Substitutions in a minibinder against ribosomal RNA large subunit methyltransferase H

The target is ribosomal RNA large subunit methyltransferase H from Peptococcaceae.

Target sequence: MFEIKIIAAGKIRERYLQEGAAAYRQRLRAHARVDIVEVADEPCPQRLSEAEEENVRTREGKRLLGRVSGDDFVVLLDIEGREMDSSGFAHLLEELAERGKTRLVFIIGGSLGVADRVRRRADFRWSFSRLTFPHQLMRLALLEQLNRILVR

Starting binder sequence: MKKEELYKKLKKYFGPHSIIKDFLAYFLVDLIKNGLLTEEQAIKVAKIVAEEGDEKAFKYLNKVVAEVKR

Co-folded model of the target and the binder:
């Protein structure tokens, strides 16, 4: 059985999304231990310099990585990552389980993305789309993917 | 209407496949079945995603779901 931690910058604010996420989590309970950890995101004024954006990514990255252990297999959701469907990712998980690597961490960054330090920590970078999507929807999409892979 | 038929109908409007668009098609079907969204509103979400982008689609979805009695 996998132990899964989803570390996300920011909160799900809409009730219908909170309820959707809860439903996906409920279906996973017999198949994996899933923990969702929300870290504080940074305020993002409309007009940030490049330096200010990097400061935001750095501070958020420290919070995200502070919840990661050295023994975790880390998956970063990243638009520049590998395009892989649920079947392909399921094969990766099977290989990890055969090696006894069952502590998984998924990282979802904030609206400005993540610092390079977070990308370097990732053992696998997984792309759900080459286009950006709101992080609240990304979390639900991840939970739905885990349902497809683990709830059979 | 059956979930699979609604899903296929919505997929026609999303354009090129991606994990996010496939998820959204299923999620919108669930919202329709739970009375939080009409089929016409879900089609509009899909068209906005395909033509105008995710931020506008997300804003529209939040607005119309908030207007429905729970």
């Amino acid at each position: 059985m996998f132990e899964i931690k989803i570390i996300a910058a920011g909160k799900i604010r809409e009730r219908y999304l909170q309820e959707g996420a809860a439903a996906y989590r409920q279906r996973l309970r017999a198949h994996a231990r899933v923990d969702i950890v929300e870290v504080a995101d940074e305020p993002c004024p409309q007009r940030l310099s490049e330096a200010e954006e990097e400061n935001v990514r750095t501070r958020e990255g420290k919070r995200l990585l502070g919840r990661v252990s050295g023994d975790d297999f880390v998956v970063l959701l990243d638009i520049e990552g590998r395009e892989m469907d649920s079947s392909g990712f399921a094969h990766l998980l099977e290989e990890l389980a055969e090696r006894g690597k069952t502590r998984l961490v998924f990282i979802i960054g904030g609206s400005l993305g993540v610092a390079d330090r977070v990308r370097r920590r990732a053992d696998f970078r997984w792309s759900f789309s080459r286009l950006t999507f709101p992080h609240q929807l990304m979390r639900l999409a991840l939970l739905e993917q885990l349902n497809r892979i683990l709830v059979r | 209407m059956k979930k699979e038929e609604l899903y296929k109908k919505l997929k026609k409007y999303f354009g090129p496949h991606s994990i996010i668009k496939d998820f959204l098609a299923y999620f919108l079907v669930d919202l329709i079945k739970n009375g939080l969204l009409t089929e016409e509103q879900a089609i509009k979400v899909a068209k906005i995603v395909a033509e105008e982008g995710d931020e506008k689609a997300f804003k529209y979805l939040n607005k119309v779901v908030a207007e429905v009695k729970r």

All structures and effects described here come from computation, and none has been measured experimentally.

1. The first step is D22F/F27W/F58L. In binder helix 2, Asp22 forms a salt bridge with target Arg148, and Phe27 lies against target Tyr16, Leu17 and Leu140. Phe58, in helix 4, meets target Leu17, Pro134, Gln136 and Leu137. The combination is expected to reduce affinity greatly, and the starting design remains the running best. The variant cannot be placed reliably on the target, so its contacts are unknown. Losing a charge pair while resizing two hydrophobic side chains may spoil the fit.

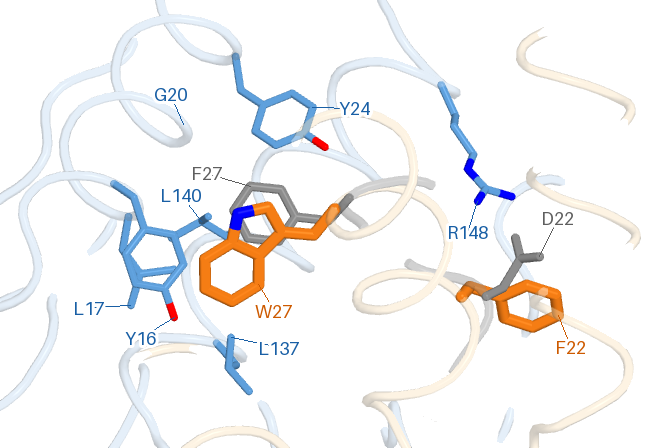
F27W and D22F, laid onto the earlier design's pose, near target Tyr16, Leu17, Leu140 and Arg148, with old side chains gray, new ones orange and target residues blue. The close-ups each come from a single predicted structure, whose polar contacts are dashed; the discussion ignores those that don't recur across predictions.

2. Next comes I20M/Y26M/K69Q. Ile20, in binder helix 2, makes a backbone hydrogen bond with target Phe128 and touches Phe128, Ser129, Phe133 and Met138. Binder Tyr26 rests on target Arg148, while Lys69 has no lasting contact. These substitutions are expected to enhance affinity and become part of the running best. Met20 keeps the old contacts and adds target Leu137 and Ala141, so its longer, flexible chain may fill this hydrophobic patch better. Met26 moves to target Glu144, and Gln69 touches target Arg15 and hydrogen-bonds to Glu19 and the Tyr16 backbone. Any of the three could contribute.

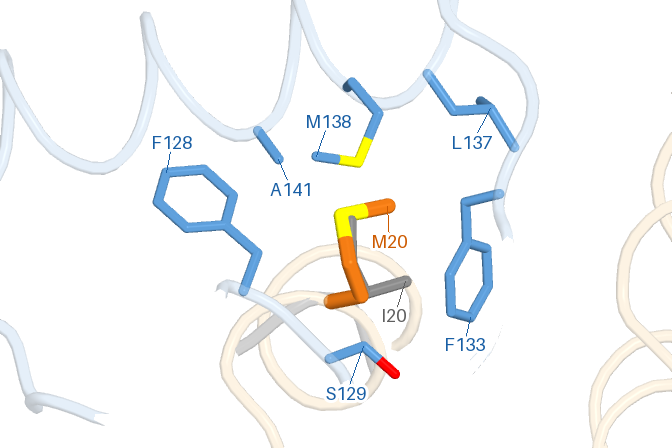
I20M with target Phe128, Ser129, Phe133, Leu137, Met138 and Ala141.

3. D54Y/K59E/V65I alters binder helix 4. Asp54 lies along target Thr132, Phe133 and Pro134, hydrogen-bonding to the Phe133 backbone. Binder Val65 touches target Tyr16, and Lys59 has no steady partner. Affinity is expected to rise, and all three are carried forward. Tyr54 gives up the hydrogen bond and settles against target Ser129, Leu131 and Phe133, while Ile65 stays on Tyr16 and Glu59 remains free. An aromatic ring plausibly suits this partly nonpolar loop, though its effect is not isolated here.

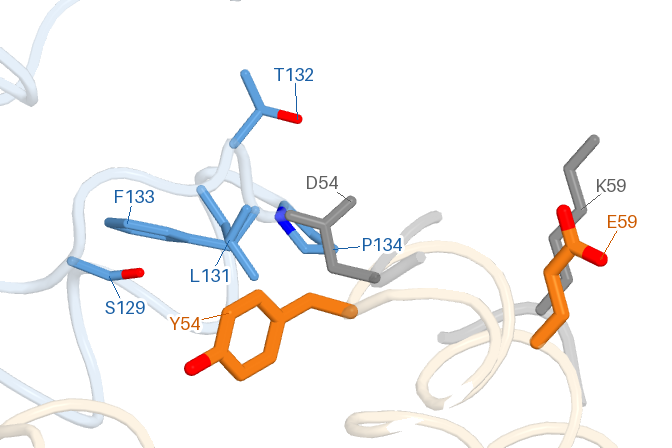
D54Y and K59E, with target Ser129, Leu131, Thr132, Phe133 and Pro134.

4. In F23L/F27V/Q69H, binder Phe23 starts out against target Leu140, Ala141 and Glu144, and Phe27 against target Tyr16 and Leu17. Gln69 now only grazes target Arg15, Tyr16 and Glu19. A large reduction in affinity is expected, so the running best stands. No dependable binding arrangement emerges for the variant. Replacing two rings on the same face of helix 2 with smaller side chains may leave the center of the interface underfilled.

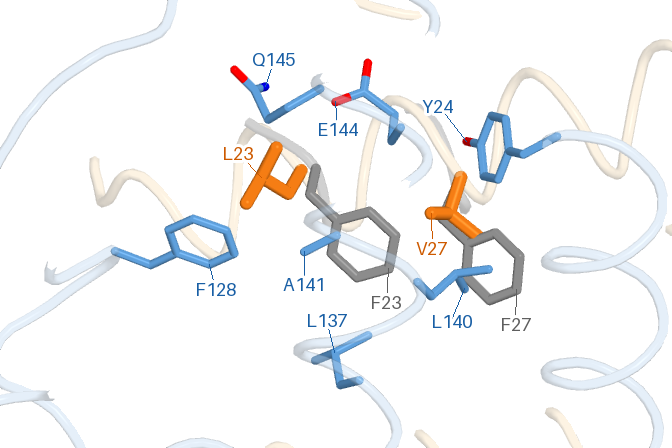
F23L and F27V near target Tyr24, Leu137, Leu140, Ala141 and Glu144.

5. Y7W/I19A/Y54R involves three binder helices. Tyr7 hydrogen-bonds to target Arg148, Ile19 contacts target Asp85, Trp126, Phe128 and Gln145, and Tyr54 covers target Ser129, Leu131 and Phe133. The set is expected to reduce affinity sharply and is dropped. Trp7 has no steady contact, and Ala19 only brushes target Met84, Phe128 and Gln145. Arg54 lies along target Leu131, Thr132 and Phe133 and hydrogen-bonds to the Thr132 backbone, which apparently cannot offset the losses.

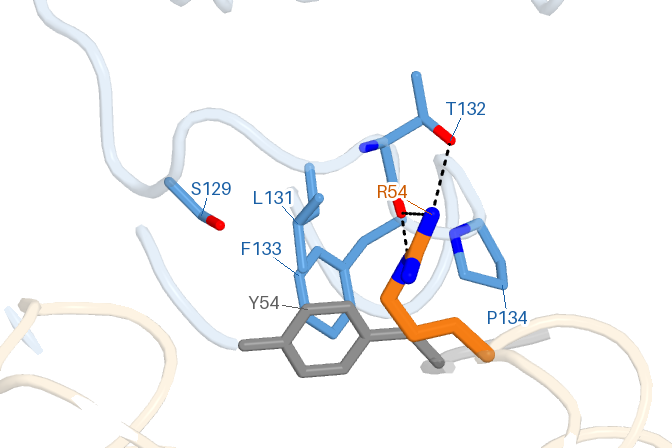
Y54R beside target Ser129, Leu131, Thr132, Phe133 and Pro134.

6. This step makes E55Y/L61F/Q69M in binder helix 4. Glu55 skims target Phe133 and Pro134, Leu61 leans on target Tyr16, and Gln69 lightly touches target Arg15, Tyr16 and Glu19. The variant is expected to reduce affinity and is not kept. Tyr55 spreads over target Thr132, Phe133 and Pro134 and hydrogen-bonds to the Phe133 backbone, Phe61 stays on Tyr16, and Met69 touches only Arg15. However, binder Leu31 loses target Tyr16 and Phe58 loses target Gln136, suggesting that the added bulk displaces neighbors.

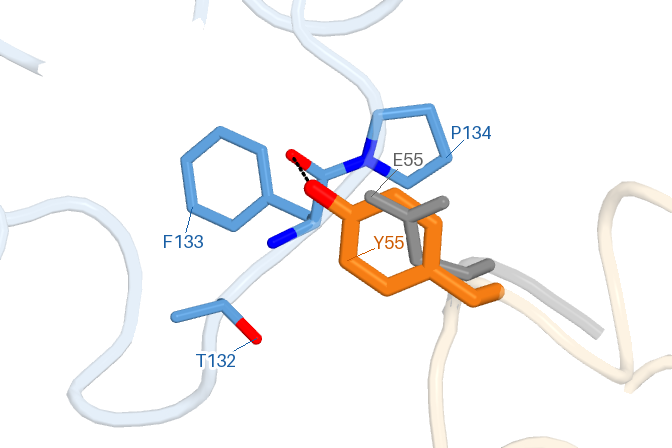
E55Y with target Thr132, Phe133 and Pro134.

7. With H17N/I19H/L31I, the binder residues replaced are His17, in a loop with no regular target contact; Ile19, on target Asp85, Trp126, Phe128 and Gln145; and Leu31, on target Tyr16. Affinity is expected to fall steeply, leaving the running best unchanged. Asn17 stays free and Ile31 keeps Tyr16, but His19 scarcely reaches target Met84 and Phe128. Binder Met20 also loses its backbone hydrogen bond to target Phe128. A polar ring probably fits poorly where isoleucine sat, loosening the start of helix 2.

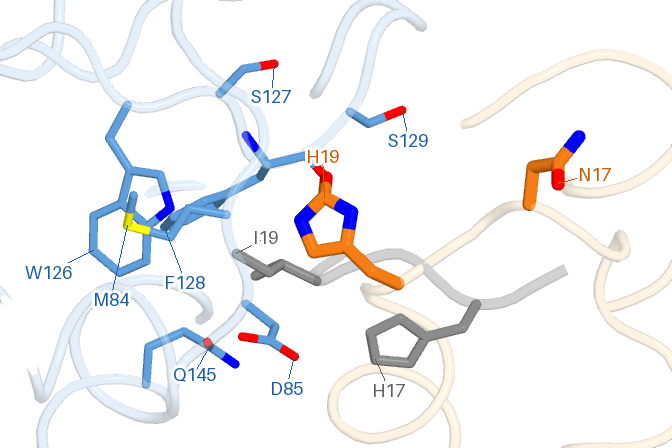
I19H and H17N, with target Met84, Asp85, Trp126, Phe128 and Gln145.

8. Y54L is tested alone, replacing the binder ring that lies on target Ser129, Leu131 and Phe133. It is expected to reduce affinity substantially, and Tyr54 stays. Leu54 keeps Phe133 but otherwise shifts to target Pro134 and Leu137. Since nothing else is substituted, hydrophobicity alone appears insufficient here, and a broad aromatic surface probably matches the target loop better.

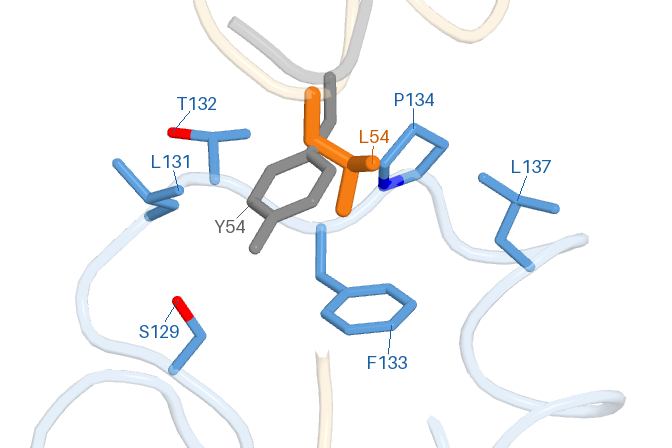
Y54L among target Ser129, Leu131, Phe133, Pro134 and Leu137.

9. V49A shortens a side chain in binder helix 3 that has no steady contact with the target. This substitution is expected to enhance affinity and joins the running best. Ala49 makes no steady contact either. Elsewhere, binder Met20, Met26 and Gln69 engage target Ser129, Glu144 and Arg15, respectively, while Ile19 loses target Asp85 and Tyr54 loses target Leu131. The benefit is presumably indirect, perhaps a small resettling of the binder's helices.

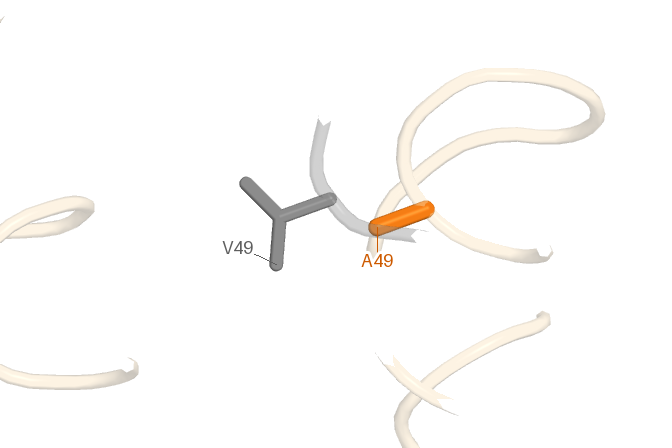
V49A, with no target residue close enough to be drawn.

10. E51K reverses a charge in binder helix 3, where Glu51 does not engage the target. Affinity is expected to stay about the same, and the running best keeps Glu51. Lys51 also finds no partner, which probably explains why the charge matters little.

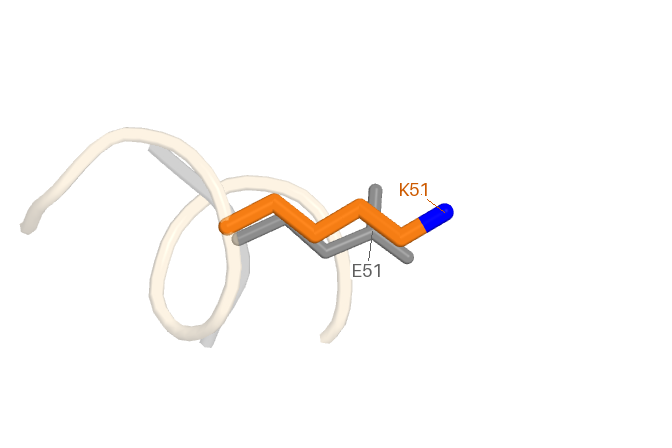
E51K, with no target residue near enough to show.

11. K2T changes a loop residue near the binder's N-terminus that has no persistent target contact. No appreciable effect on affinity is expected, and the substitution is not adopted. Thr2 likewise stays off the interface.

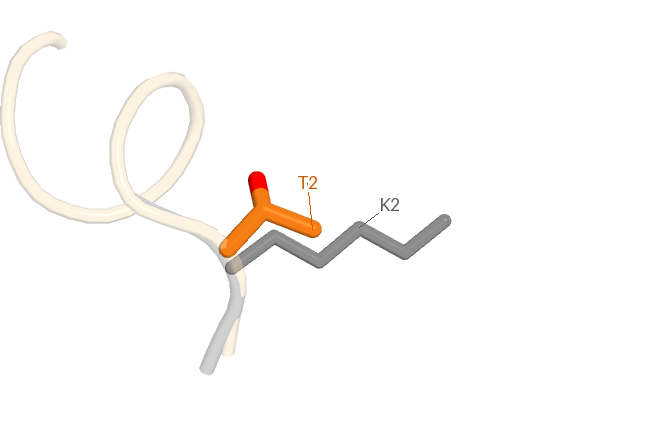
K2T, with no target residue within drawing range.

12. In K21A/F23A/Y54K, binder Lys21 initially grazes target Leu131 and Phe133, Phe23 sits on target Leu140, Ala141 and Glu144, and Tyr54 touches target Phe133. Together the substitutions are expected to reduce affinity greatly, so none is retained. Ala21 loses contact, and Ala23 keeps Ala141 and Glu144 but no longer reaches Leu140. Lys54 runs along target Leu131, Thr132 and Phe133, with a hydrogen bond to the Thr132 backbone. As with arginine in step 5, that bond does not rescue the variant, perhaps because two aromatic surfaces are gone.

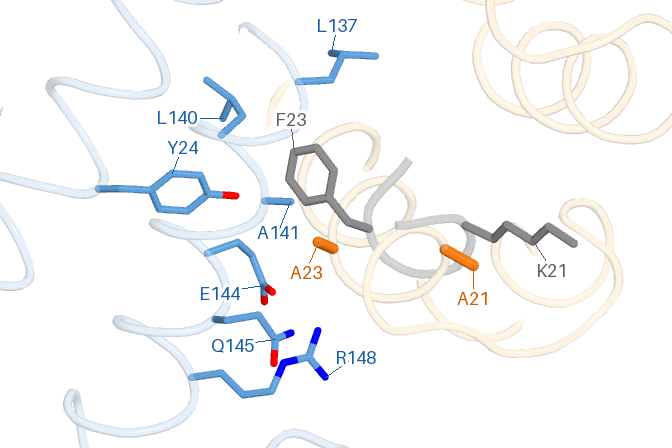
F23A and K21A, with target Tyr24, Leu140, Ala141 and Glu144.

13. L24Q/Y54W/E55R follows. Binder Leu24 is in faint contact with target Phe133 and Leu137, Tyr54 meets Phe133, and Glu55 meets target Pro134. The expected affinity is essentially unchanged, and the running best stays. Gln24 rests on Phe133, Trp54 covers Phe133, Pro134 and Leu137, and Arg55 has no steady contact. Binder Phe27 trades target Tyr16 for Leu137, and Phe58 loses target Gln136. The result fits a preference for an aromatic residue at position 54, although gains and losses may be canceling.

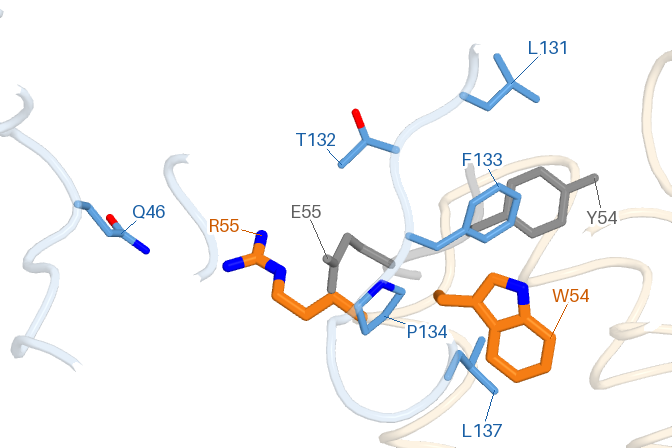
Y54W and E55R near target Thr132, Phe133, Pro134 and Leu137.

14. I19Q/E55R/F58Q places polar side chains at three binder positions. Ile19 contacts target Trp126, Phe128 and Gln145 and shares a backbone hydrogen bond with Phe128. Glu55 touches target Pro134, and Phe58 spans target Leu17, Pro134, Gln136 and Leu137. A steep drop in affinity is expected, and the variant is set aside. Gln19 retains only its packing against Phe128, Gln58 only Pro134 and Leu137, and Arg55 just skims Pro134. Arg55 also appeared in the neutral step 13, so the two glutamines, replacing nonpolar side chains, are the likelier cause.

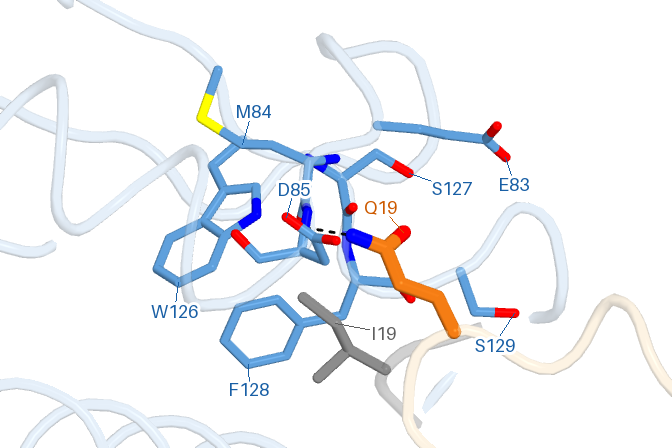
I19Q with target Met84, Asp85, Trp126, Phe128 and Ser129.

15. Y54A/F58V/Q69W acts along binder helix 4. Tyr54 touches target Phe133, Phe58 contacts target Leu17, Pro134, Gln136 and Leu137, and Gln69 lies on target Arg15 and Tyr16. This step is expected to reduce affinity by a wide margin and is not carried forward. Ala54 and Trp69 keep the same partners, but Val58 loses Leu17 and Gln136. The small side chains at 54 and 58 probably leave gaps that a ring at the far end of the helix cannot make up for.

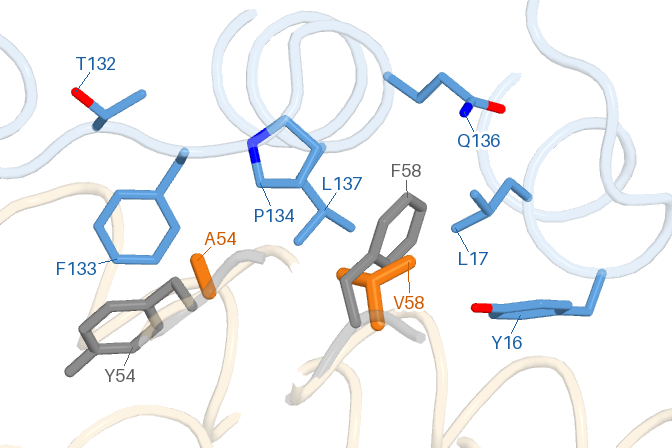
F58V and Y54A with target Leu17, Phe133, Pro134, Gln136 and Leu137.

16. I19T/M20L/Q69M comes next. Binder Ile19 and Met20 both make backbone hydrogen bonds to target Phe128 and rest against it. Ile19 also meets target Trp126 and Gln145, and Met20 target Ser129, Phe133, Leu137, Met138 and Ala141. Gln69 touches target Arg15 and Tyr16. Affinity is expected to be much reduced, so the running best holds. Both hydrogen bonds disappear, Thr19 loses Trp126, Leu20 loses Leu137, Met138 and Ala141, and Met69 loses Tyr16. Side-chain fit at 19 and 20 may be what holds the backbone in place.

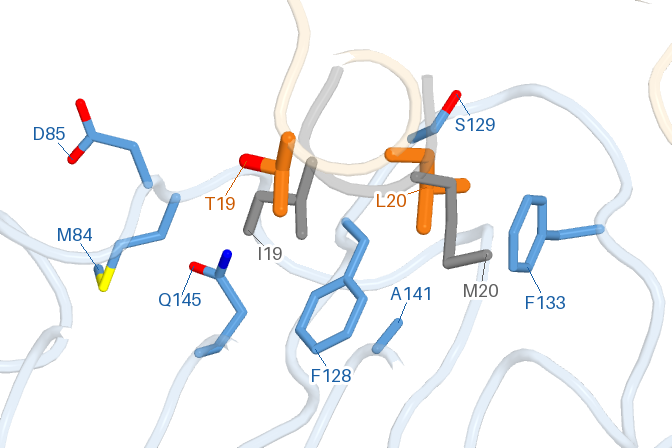
M20L and I19T with target Phe128, Ser129, Phe133, Ala141 and Gln145.

17. S18N/E55I/Q69K replaces binder Ser18, a loop residue on target Ser129; Glu55, on target Pro134; and Gln69, on target Arg15 and Tyr16. The combination is expected to reduce affinity and is discarded. Asn18 keeps Ser129, and Ile55 extends to target Thr132 and Phe133, but Lys69 only brushes Arg15, whose positive charge may repel it. As in step 6, extra contact at position 55 comes with no overall gain.

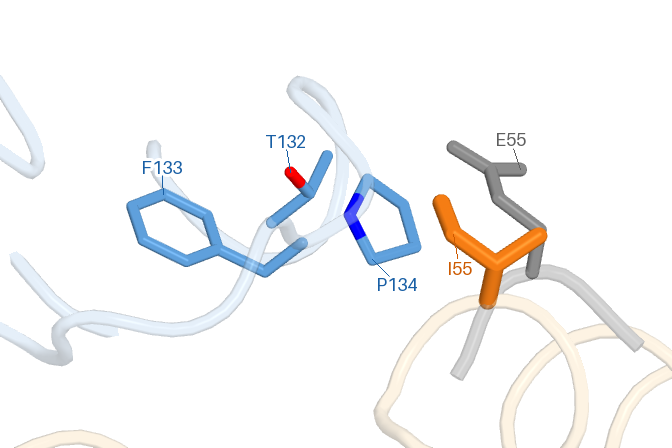
E55I beside target Thr132, Phe133 and Pro134.

18. K11R/E51K/V68A changes binder helices 1, 3 and 4, at residues with no steady target contact. It is expected to enhance affinity, and all three substitutions enter the running best. None of the new side chains engages the target, and binder Gln69 loses target Arg15, so the contacts do not explain the gain. E51K was neutral alone, which points tentatively to the other two or to the combination.

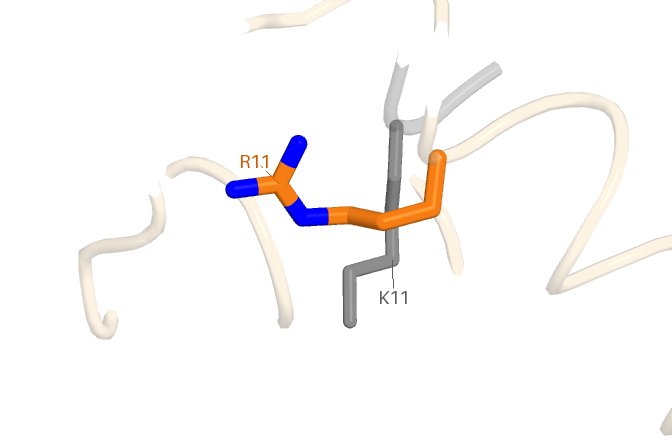
K11R, with no target residue close enough to appear.

The best design overall carries K11R/I20M/Y26M/V49A/E51K/D54Y/K59E/V65I/V68A/K69Q. Its interface is modelled with confidence, and it is expected to have much higher affinity than the starting design.

Final binder sequence: MKKEELYKKLRKYFGPHSIMKDFLAMFLVDLIKNGLLTEEQAIKVAKIAAKEGYEKAFEYLNKVIAEAQR

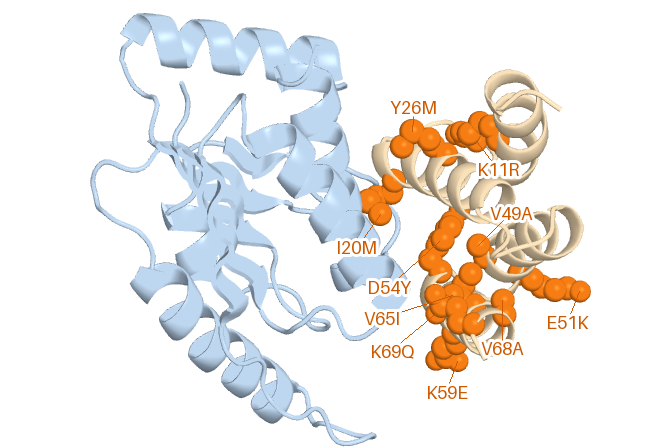
The final complex, with the target pale blue, the binder pale orange and the side chains that differ from the start as orange spheres.

Against this target, the predictions favor a largely hydrophobic face built from binder helices 2 and 4. Ile19 and Met20 anchor it, pairing their backbone with target Phe128, while isoleucine meets target Trp126 and methionine reaches target Leu137, Met138 and Ala141. Phenylalanine is favored at binder position 23 against target Leu140 and Ala141, at 27 against Tyr16 and Leu17, and at 58 against Leu17, Pro134 and Leu137, although these positions were only changed in combinations. Position 54 does best with an aromatic ring beside target Phe133. Binder Leu31, Leu61 and Ile65 surround target Tyr16, and Asn62 hydrogen-bonds to it.

The predictions disfavor small or polar residues at binder position 19, shrinking the central phenylalanines, and leucine at 54. Variants with alanine or a positive charge at 54, or with tyrosine or isoleucine at 55, also fare worse, even when they add contacts. Positions away from the interface are still worth testing, as the predicted gain from Ala49 shows.